Designing a minibinder against a DUF1667 protein

The starting design is a 68-residue minibinder that lays its first helix and second strand against a DUF1667 domain-containing protein from an Oscillospiraceae bacterium. All structures and binding outcomes here are predictions, with no measurements behind them.

Target sequence: MNRELTCIICPKGCLLRVEGNESDLIATGNACPRGAQYAKQECTNPVRTLTTVLRVSNRCDTMVAVKTLRPIPKAAIPAAMAQLRNITVTAPVSIGDTVLDDLFGSPVVVTKGAE

Starting binder: GRPYKFYAVVSPDATEEEVDRAQVDLLESALRRLGLRPSDVSEVLSAYLPGPEKSSKGIYIEAILEVN

Predicted structure:
Amino acid sequence: MNRELTCIICPKGCLLRVEGNESDLIATGNACPRGAQYAKQECTNPVRTLTTVLRVSNRCDTMVAVKTLRPIPKAAIPAAMAQLRNITVTAPVSIGDTVLDDLFGSPVVVTKGAE
Amino acid sequence: GRPYKFYAVVSPDATEEEVDRAQVDLLESALRRLGLRPSDVSEVLSAYLPGPEKSSKGIYIEAILEVN
């Protein structure tokens, strides 16, 4: 493996390089130890907190935002979006409401509601 | 549709609620800059890397929008 990526742990935005075989990686270019850990995780098992918007069945131009409560595998995001894009909610909806109990290991909760 | 990408970085001291608000603000700002209403977007995706355990570092947010 020989990959370059930009560190997103802090605003410094270090240009990172990850080298080695898939089970024994070395990261360089980081200004701090967390940049090296990020680089290795990103190359092997990246995770993300997913945020998206849902359609509101009884409103026309209203956004309801939701997120996974916990990070989910980055590779699962396309499948997660396939499930979420077909979900609608009915206003009123409040911040903190749970929309799904389990999406790739995490509940999906409201972060912006609708009246 | 071609995705549009927007980025923000929030304070390393931000609470989870503040990060949630920042993600919503980034999505709203992106729609405003593109001159779009929520109904004009076929798919909106925003993701951020959770910081290392109990992160006190800056939090990087990426928003991806696909237009109808």
């Amino acid at each position: 493996m020989n990959r370059e990526l930009t560190c997103i742990i802090c605003p410094k935005g270090c240009l990172l390089r990850v080298e080695g075989n898939e089970s024994d990686l070395i990261a360089t270019g980081n200004a701090c130890p967390r940049g090296a850990q990020y680089a290795k995780q990103e190359c092997t098992n990246p995770v993300r907190t997913l945020t998206t918007v849902l359609r509101v069945s009884n409103r026309c131009d209203t956004m309801v935002a939701v997120k996974t409560l916990r990070p989910i595998p980055k590779a699962a995001i396309p499948a997660a979006m396939a499930q979420l894009r077909n979900i609608t909610v009915t206003a009123p909806v409040s911040i903190g409401d749970t929309v799904l109990d389990d999406l790739f290991g995490s509940p999906v909760v409201v972060t912006k509601g609708a009246e | 549709g071609r995705p549009y990408k927007f980025y923000a970085v929030v304070s390393p001291d931000a609470t989870e609620e503040e990060v949630d608000r920042a993600q919503v603000d980034l999505l709203e700002s992106a729609l405003r800059r593109l001159g779009l209403r929520p109904s004009d977007v076929s798919e909106v995706l925003s993701a951020y890397l959770p910081g290392p355990e109990k992160s006190s570092k800056g939090i990087y947010i990426e928003a991806i929008l696909e237009v109808n």

The binder's strand pairs with the target's backbone around T51 and T52, while binder L45 rests on target I77 and M81. Salt bridges join binder E16 and D20 to target K67, binder R37 to target D61, and binder E43 to target R85. Each candidate alters the binder and is compared with the working design, the best so far.

Does V24Q/R37N make the predicted association less stable? Yes, much less. Helix residue V24 lay against target K112, and loop residue R37 paired with target D61. Asparagine cannot supply that charge, but the candidate has no reliable pose to show which change matters.

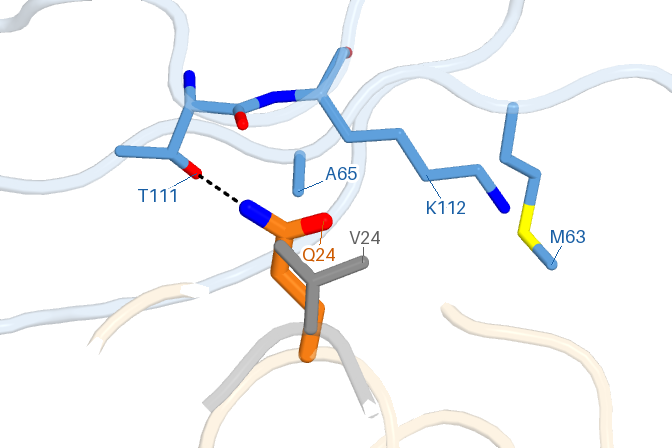
V24Q near target M63, A65, T111 and K112, with the old side chain gray, the new one orange and target residues blue. In every panel, a dashed line is a polar contact in that particular model; a bond that most other predictions lack is treated as absent in the text.

If D20T/S42R were made, would predicted binding suffer? Yes, it would. Threonine removes the helix charge that paired with target K67, and arginine replaces a strand serine that grazed target R55. Lost attraction or new repulsion could contribute, though the pose is too uncertain to tell.

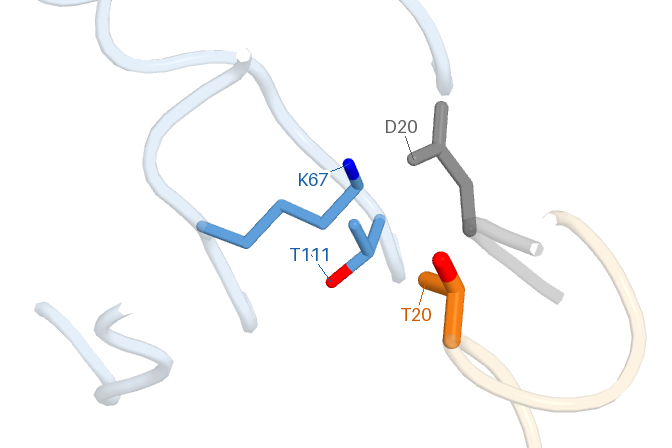
D20T with target K67 and T111.

Is the A47F/L49E variant expected to bind less well than the working design? No, it binds better in the model and is carried forward. The pose shifts, and the larger F47 settles against target T49, which alanine hardly reached, plausibly burying more surface. Farther along the strand, position 49 trades a faint contact with target R48 for one with target V47.

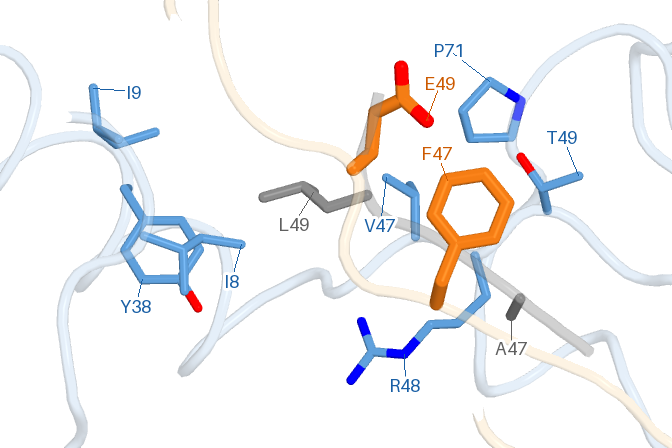
A47F/L49E near target V47, R48 and T49.

Does L27A/L45Q destabilize the modelled complex? Yes, it does. Helix position 27 makes only glancing contact before and after. As the binder shifts, position 45 gives up its backbone pairing with target T51 and meets target M81, where polar glutamine may suit the greasy surface poorly.

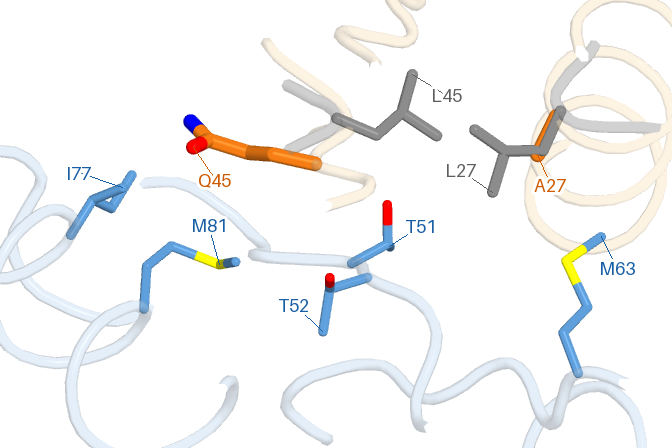
L27A/L45Q near target T51, M63 and M81, with the old binder laid onto the new pose.

With V44A/L45Y, would predicted binding suffer? No, it would improve, and this becomes the working design. The strand moves so that A44 hydrogen-bonds through its backbone to target T52. Y45 leaves target T51, touches T52 and takes over the target patch that V44 covered: L50, I77 and M81. An aromatic ring seems well suited to that hydrophobic surface.

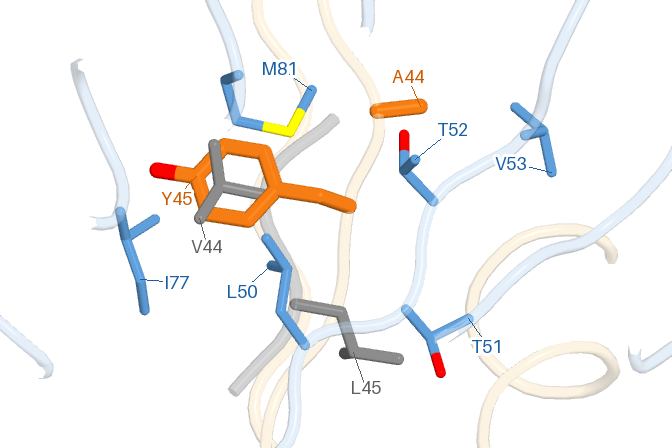
V44A/L45Y near target L50, T52, I77 and M81, with the old binder laid onto the new pose.

Does the R37M/S42H/Y48R variant bind less well in the model? No, better, and all three changes are kept. M37 touches target D61 without the former salt bridge, while H42 hydrogen-bonds to target R85, where serine had no lasting contact. Binder R48 gives up tyrosine's pairing with target T49 and hydrogen-bonds to the backbone of target I8 and I9. In the shifted pose, binder E49 also bridges target R48 and K74. Any of these gains could contribute.

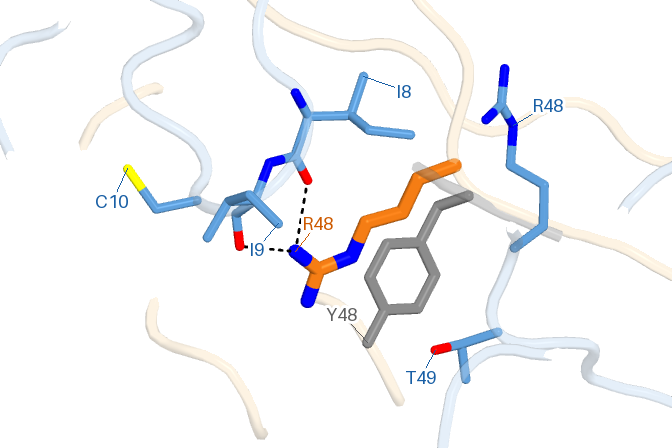
Y48R with target I8, I9, C10, R48 and T49.

Does E49Q/P50M make the computed association less stable? Yes, by a wide margin. Neutral Q49 still touches target R48 but loses both salt bridges, a likely cost. Loop residue M50 contacts target I8 as proline did, yet the pose moves and binder R48 loses its hold on that residue.

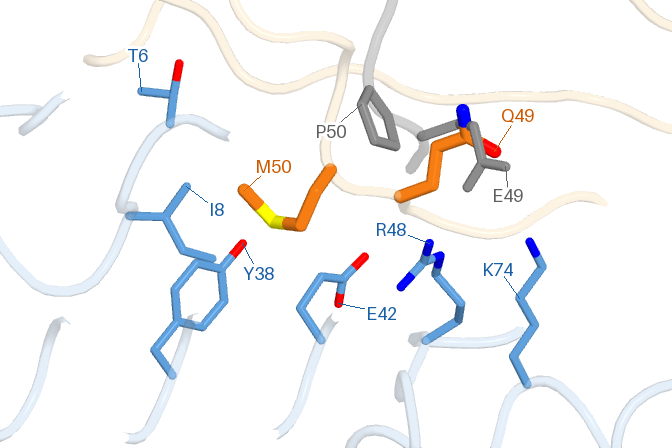
E49Q/P50M near target I8, R48 and K74.

If A14L/A44P were made, would modelled binding suffer? Yes, severely. Loop residue A14 sat against target P11, a contact the bulkier leucine fails to keep. P44 retains the backbone bond to target T52 and adds contact with target V53. However, the shift breaks the bonds from binder H42 to target R85 and binder R48 to target I8, which may explain the decline.

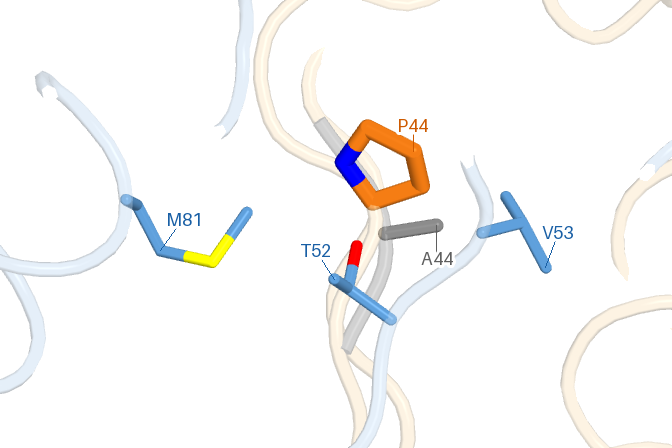
A44P with target T52, V53 and M81.

Is A14L/E49D/P50A predicted to bind less well than the working design? Yes, less well. L14 again misses target P11, and A50 lets go of target I8. The shorter D49 bridges target R48 but not K74, suggesting that reach matters alongside charge. The pose also shifts, pulling binder R48 off target I8 and I9.

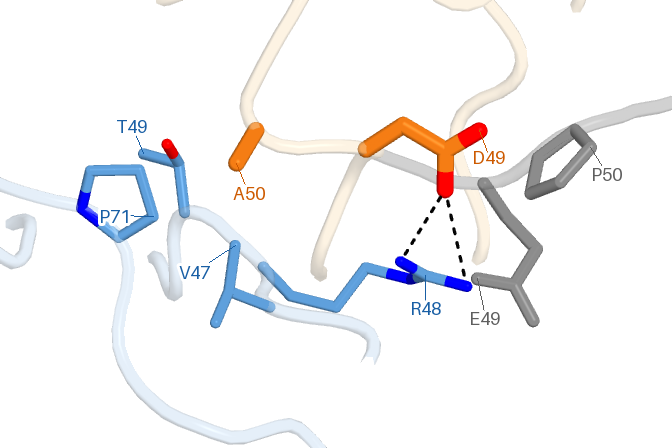
E49D/P50A near target V47, R48 and T49, with the old binder laid onto the new pose.

Does H42Q/E49I lower the predicted stability of the complex? Yes, it does. Q42 only brushes target R85, losing histidine's hydrogen bond. Nonpolar I49 forfeits both salt bridges and merely grazes target I8. Either loss could account for the result.

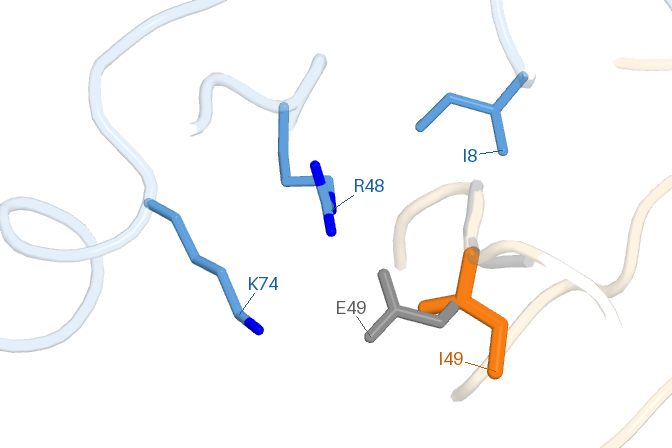
E49I with target I8, R48 and K74.

Would Y45L/E49A hurt predicted binding? Yes, greatly. L45 keeps target L50 and M81 but misses I77, and A49 makes no lasting contact. Binder F47 also loses target I77, so thinner hydrophobic coverage may compound the missing salt bridges.

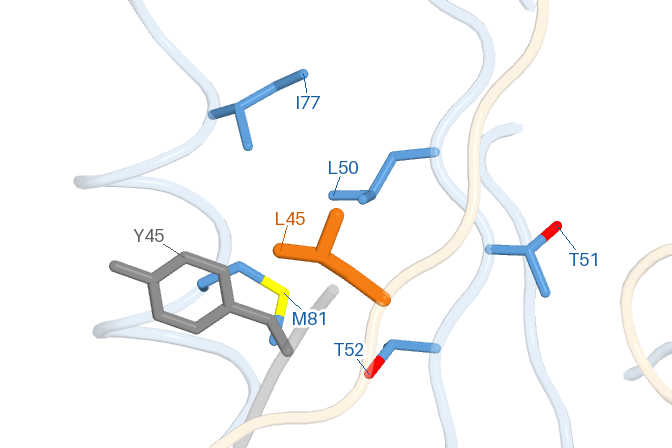
Y45L with target L50, I77 and M81.

Is the D20G/E49D variant expected to bind less well? Yes, it is. G20 abandons the salt bridge to target K67, and glycine tends to loosen helices. D49 once more reaches target R48 but not K74, so ion pairs are lost at two separate sites.

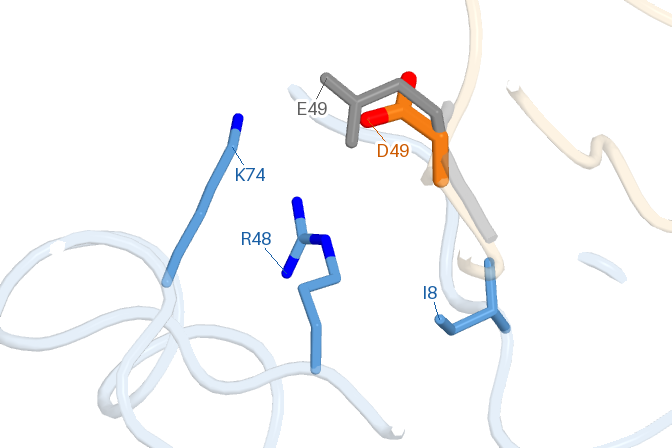
E49D with target I8, R48 and K74.

Does P38D/H42E make the modelled association less stable? Yes, far less. Loop residue P38 lay on target M63 and H42 bonded to target R85, but neither acid finds a steady partner in the shifted pose. Even with opposite charges, E42 does not pair with target R85. D38 may also be repelled by target D61.

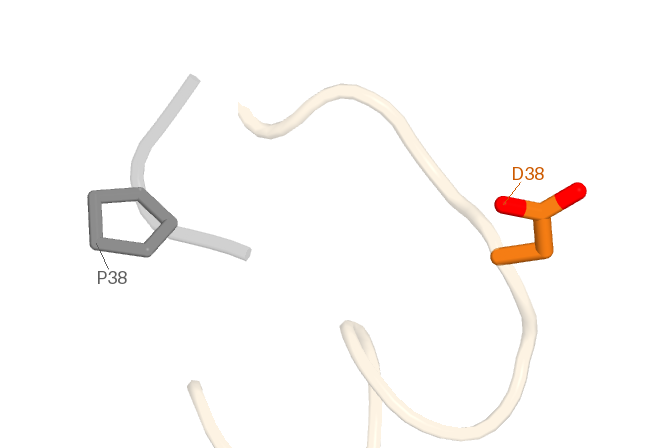
P38D, with the old binder laid onto the new pose and no target residue close enough to draw.

If L31R/G58A were made, would predicted binding suffer? No, it would improve, and the pair is adopted. Helix residue L31 scarcely met target M63, whereas R31 forms a salt bridge with target D61, plausibly offsetting a lost one between binder E28 and target K112. Loop residue A58 loses glycine's faint contacts around target P11, while neighbouring binder I59 gains target G13.

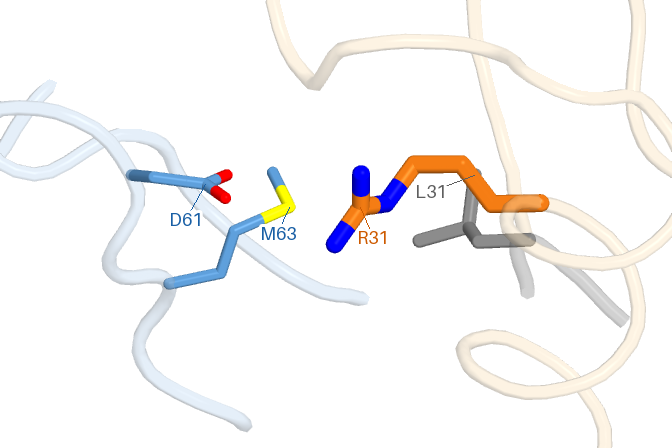
L31R with target D61 and M63.

Does V24Q/E28S/I59F bind less well in the model? No, about as well, and the working design stays. Q24 keeps valine's contact with target A65, touches target K112 and hydrogen-bonds to target T111. S28 sheds only marginal contacts, and F59 swaps target G13 for C10 while retaining I8 and P11. Glutamine at 24 is therefore tolerated in this setting.

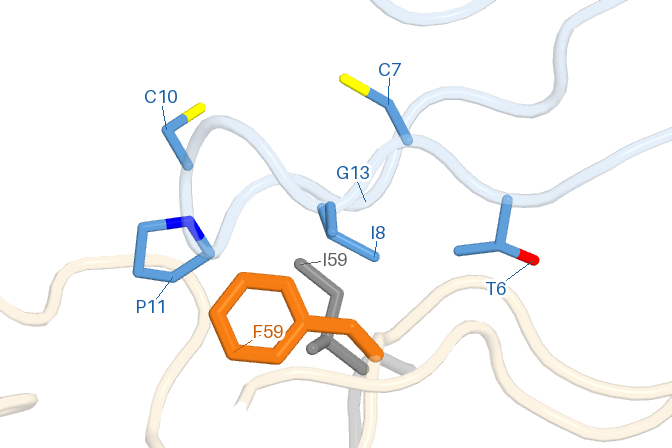
I59F with target I8, C10, P11 and G13.

Does M37R/H42P/Y45A destabilize the predicted complex? Yes, sharply. The restored R37 misses target D61, which methionine touched, and binder R31 loses its bridge there too. P42 trades target R85 for V53, and little A45 retains only target M81 from tyrosine's patch. The damage is probably shared among several sites.

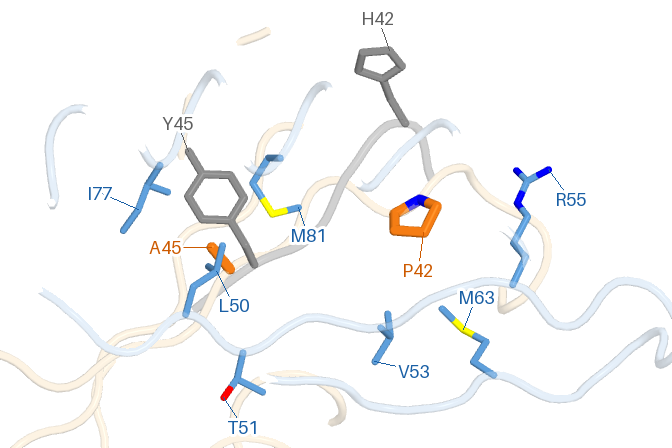
H42P/Y45A near target L50, V53, I77 and M81.

The best design overall carries L31R/R37M/S42H/V44A/L45Y/A47F/Y48R/L49E/G58A. It has a confidently modelled interface and is predicted to bind far better than the start.

Final binder: GRPYKFYAVVSPDATEEEVDRAQVDLLESARRRLGLMPSDVHEAYSFREPGPEKSSKAIYIEAILEVN

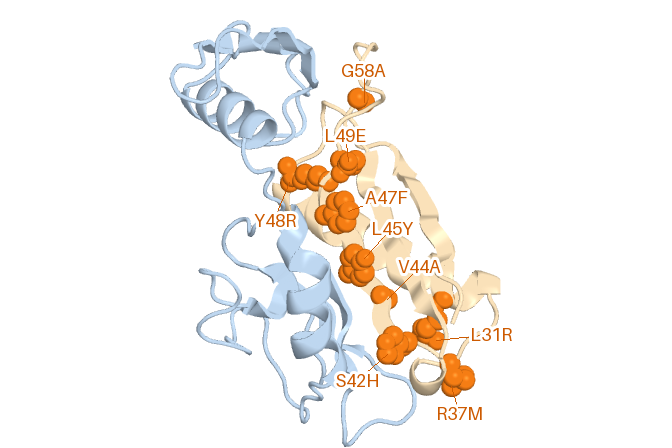
The final complex, with the target pale blue, the binder pale orange and side chains that differ from the start as orange spheres.

Because changes always came in groups, individual preferences remain inferences. The predictions favor a binder strand whose positions 44 and 46 bond to target T52 and T51, with aromatic side chains at 45 and 47 covering target L50, I77 and M81. Along that strand, they favor histidine at 42 and glutamate at 43 for target R85, arginine at 48 for the backbone of target I8 and I9, and glutamate at 49 to span target R48 and K74.

Around this core, the predictions favor aspartate at binder 20 for target K67, arginine at 31 for target D61, and nonpolar contacts from A14, P38, P50 and I59. They disfavor combinations that shorten or neutralize E49, shrink Y45, replace H42, remove the acid at 20, enlarge A14 or put proline into the strand.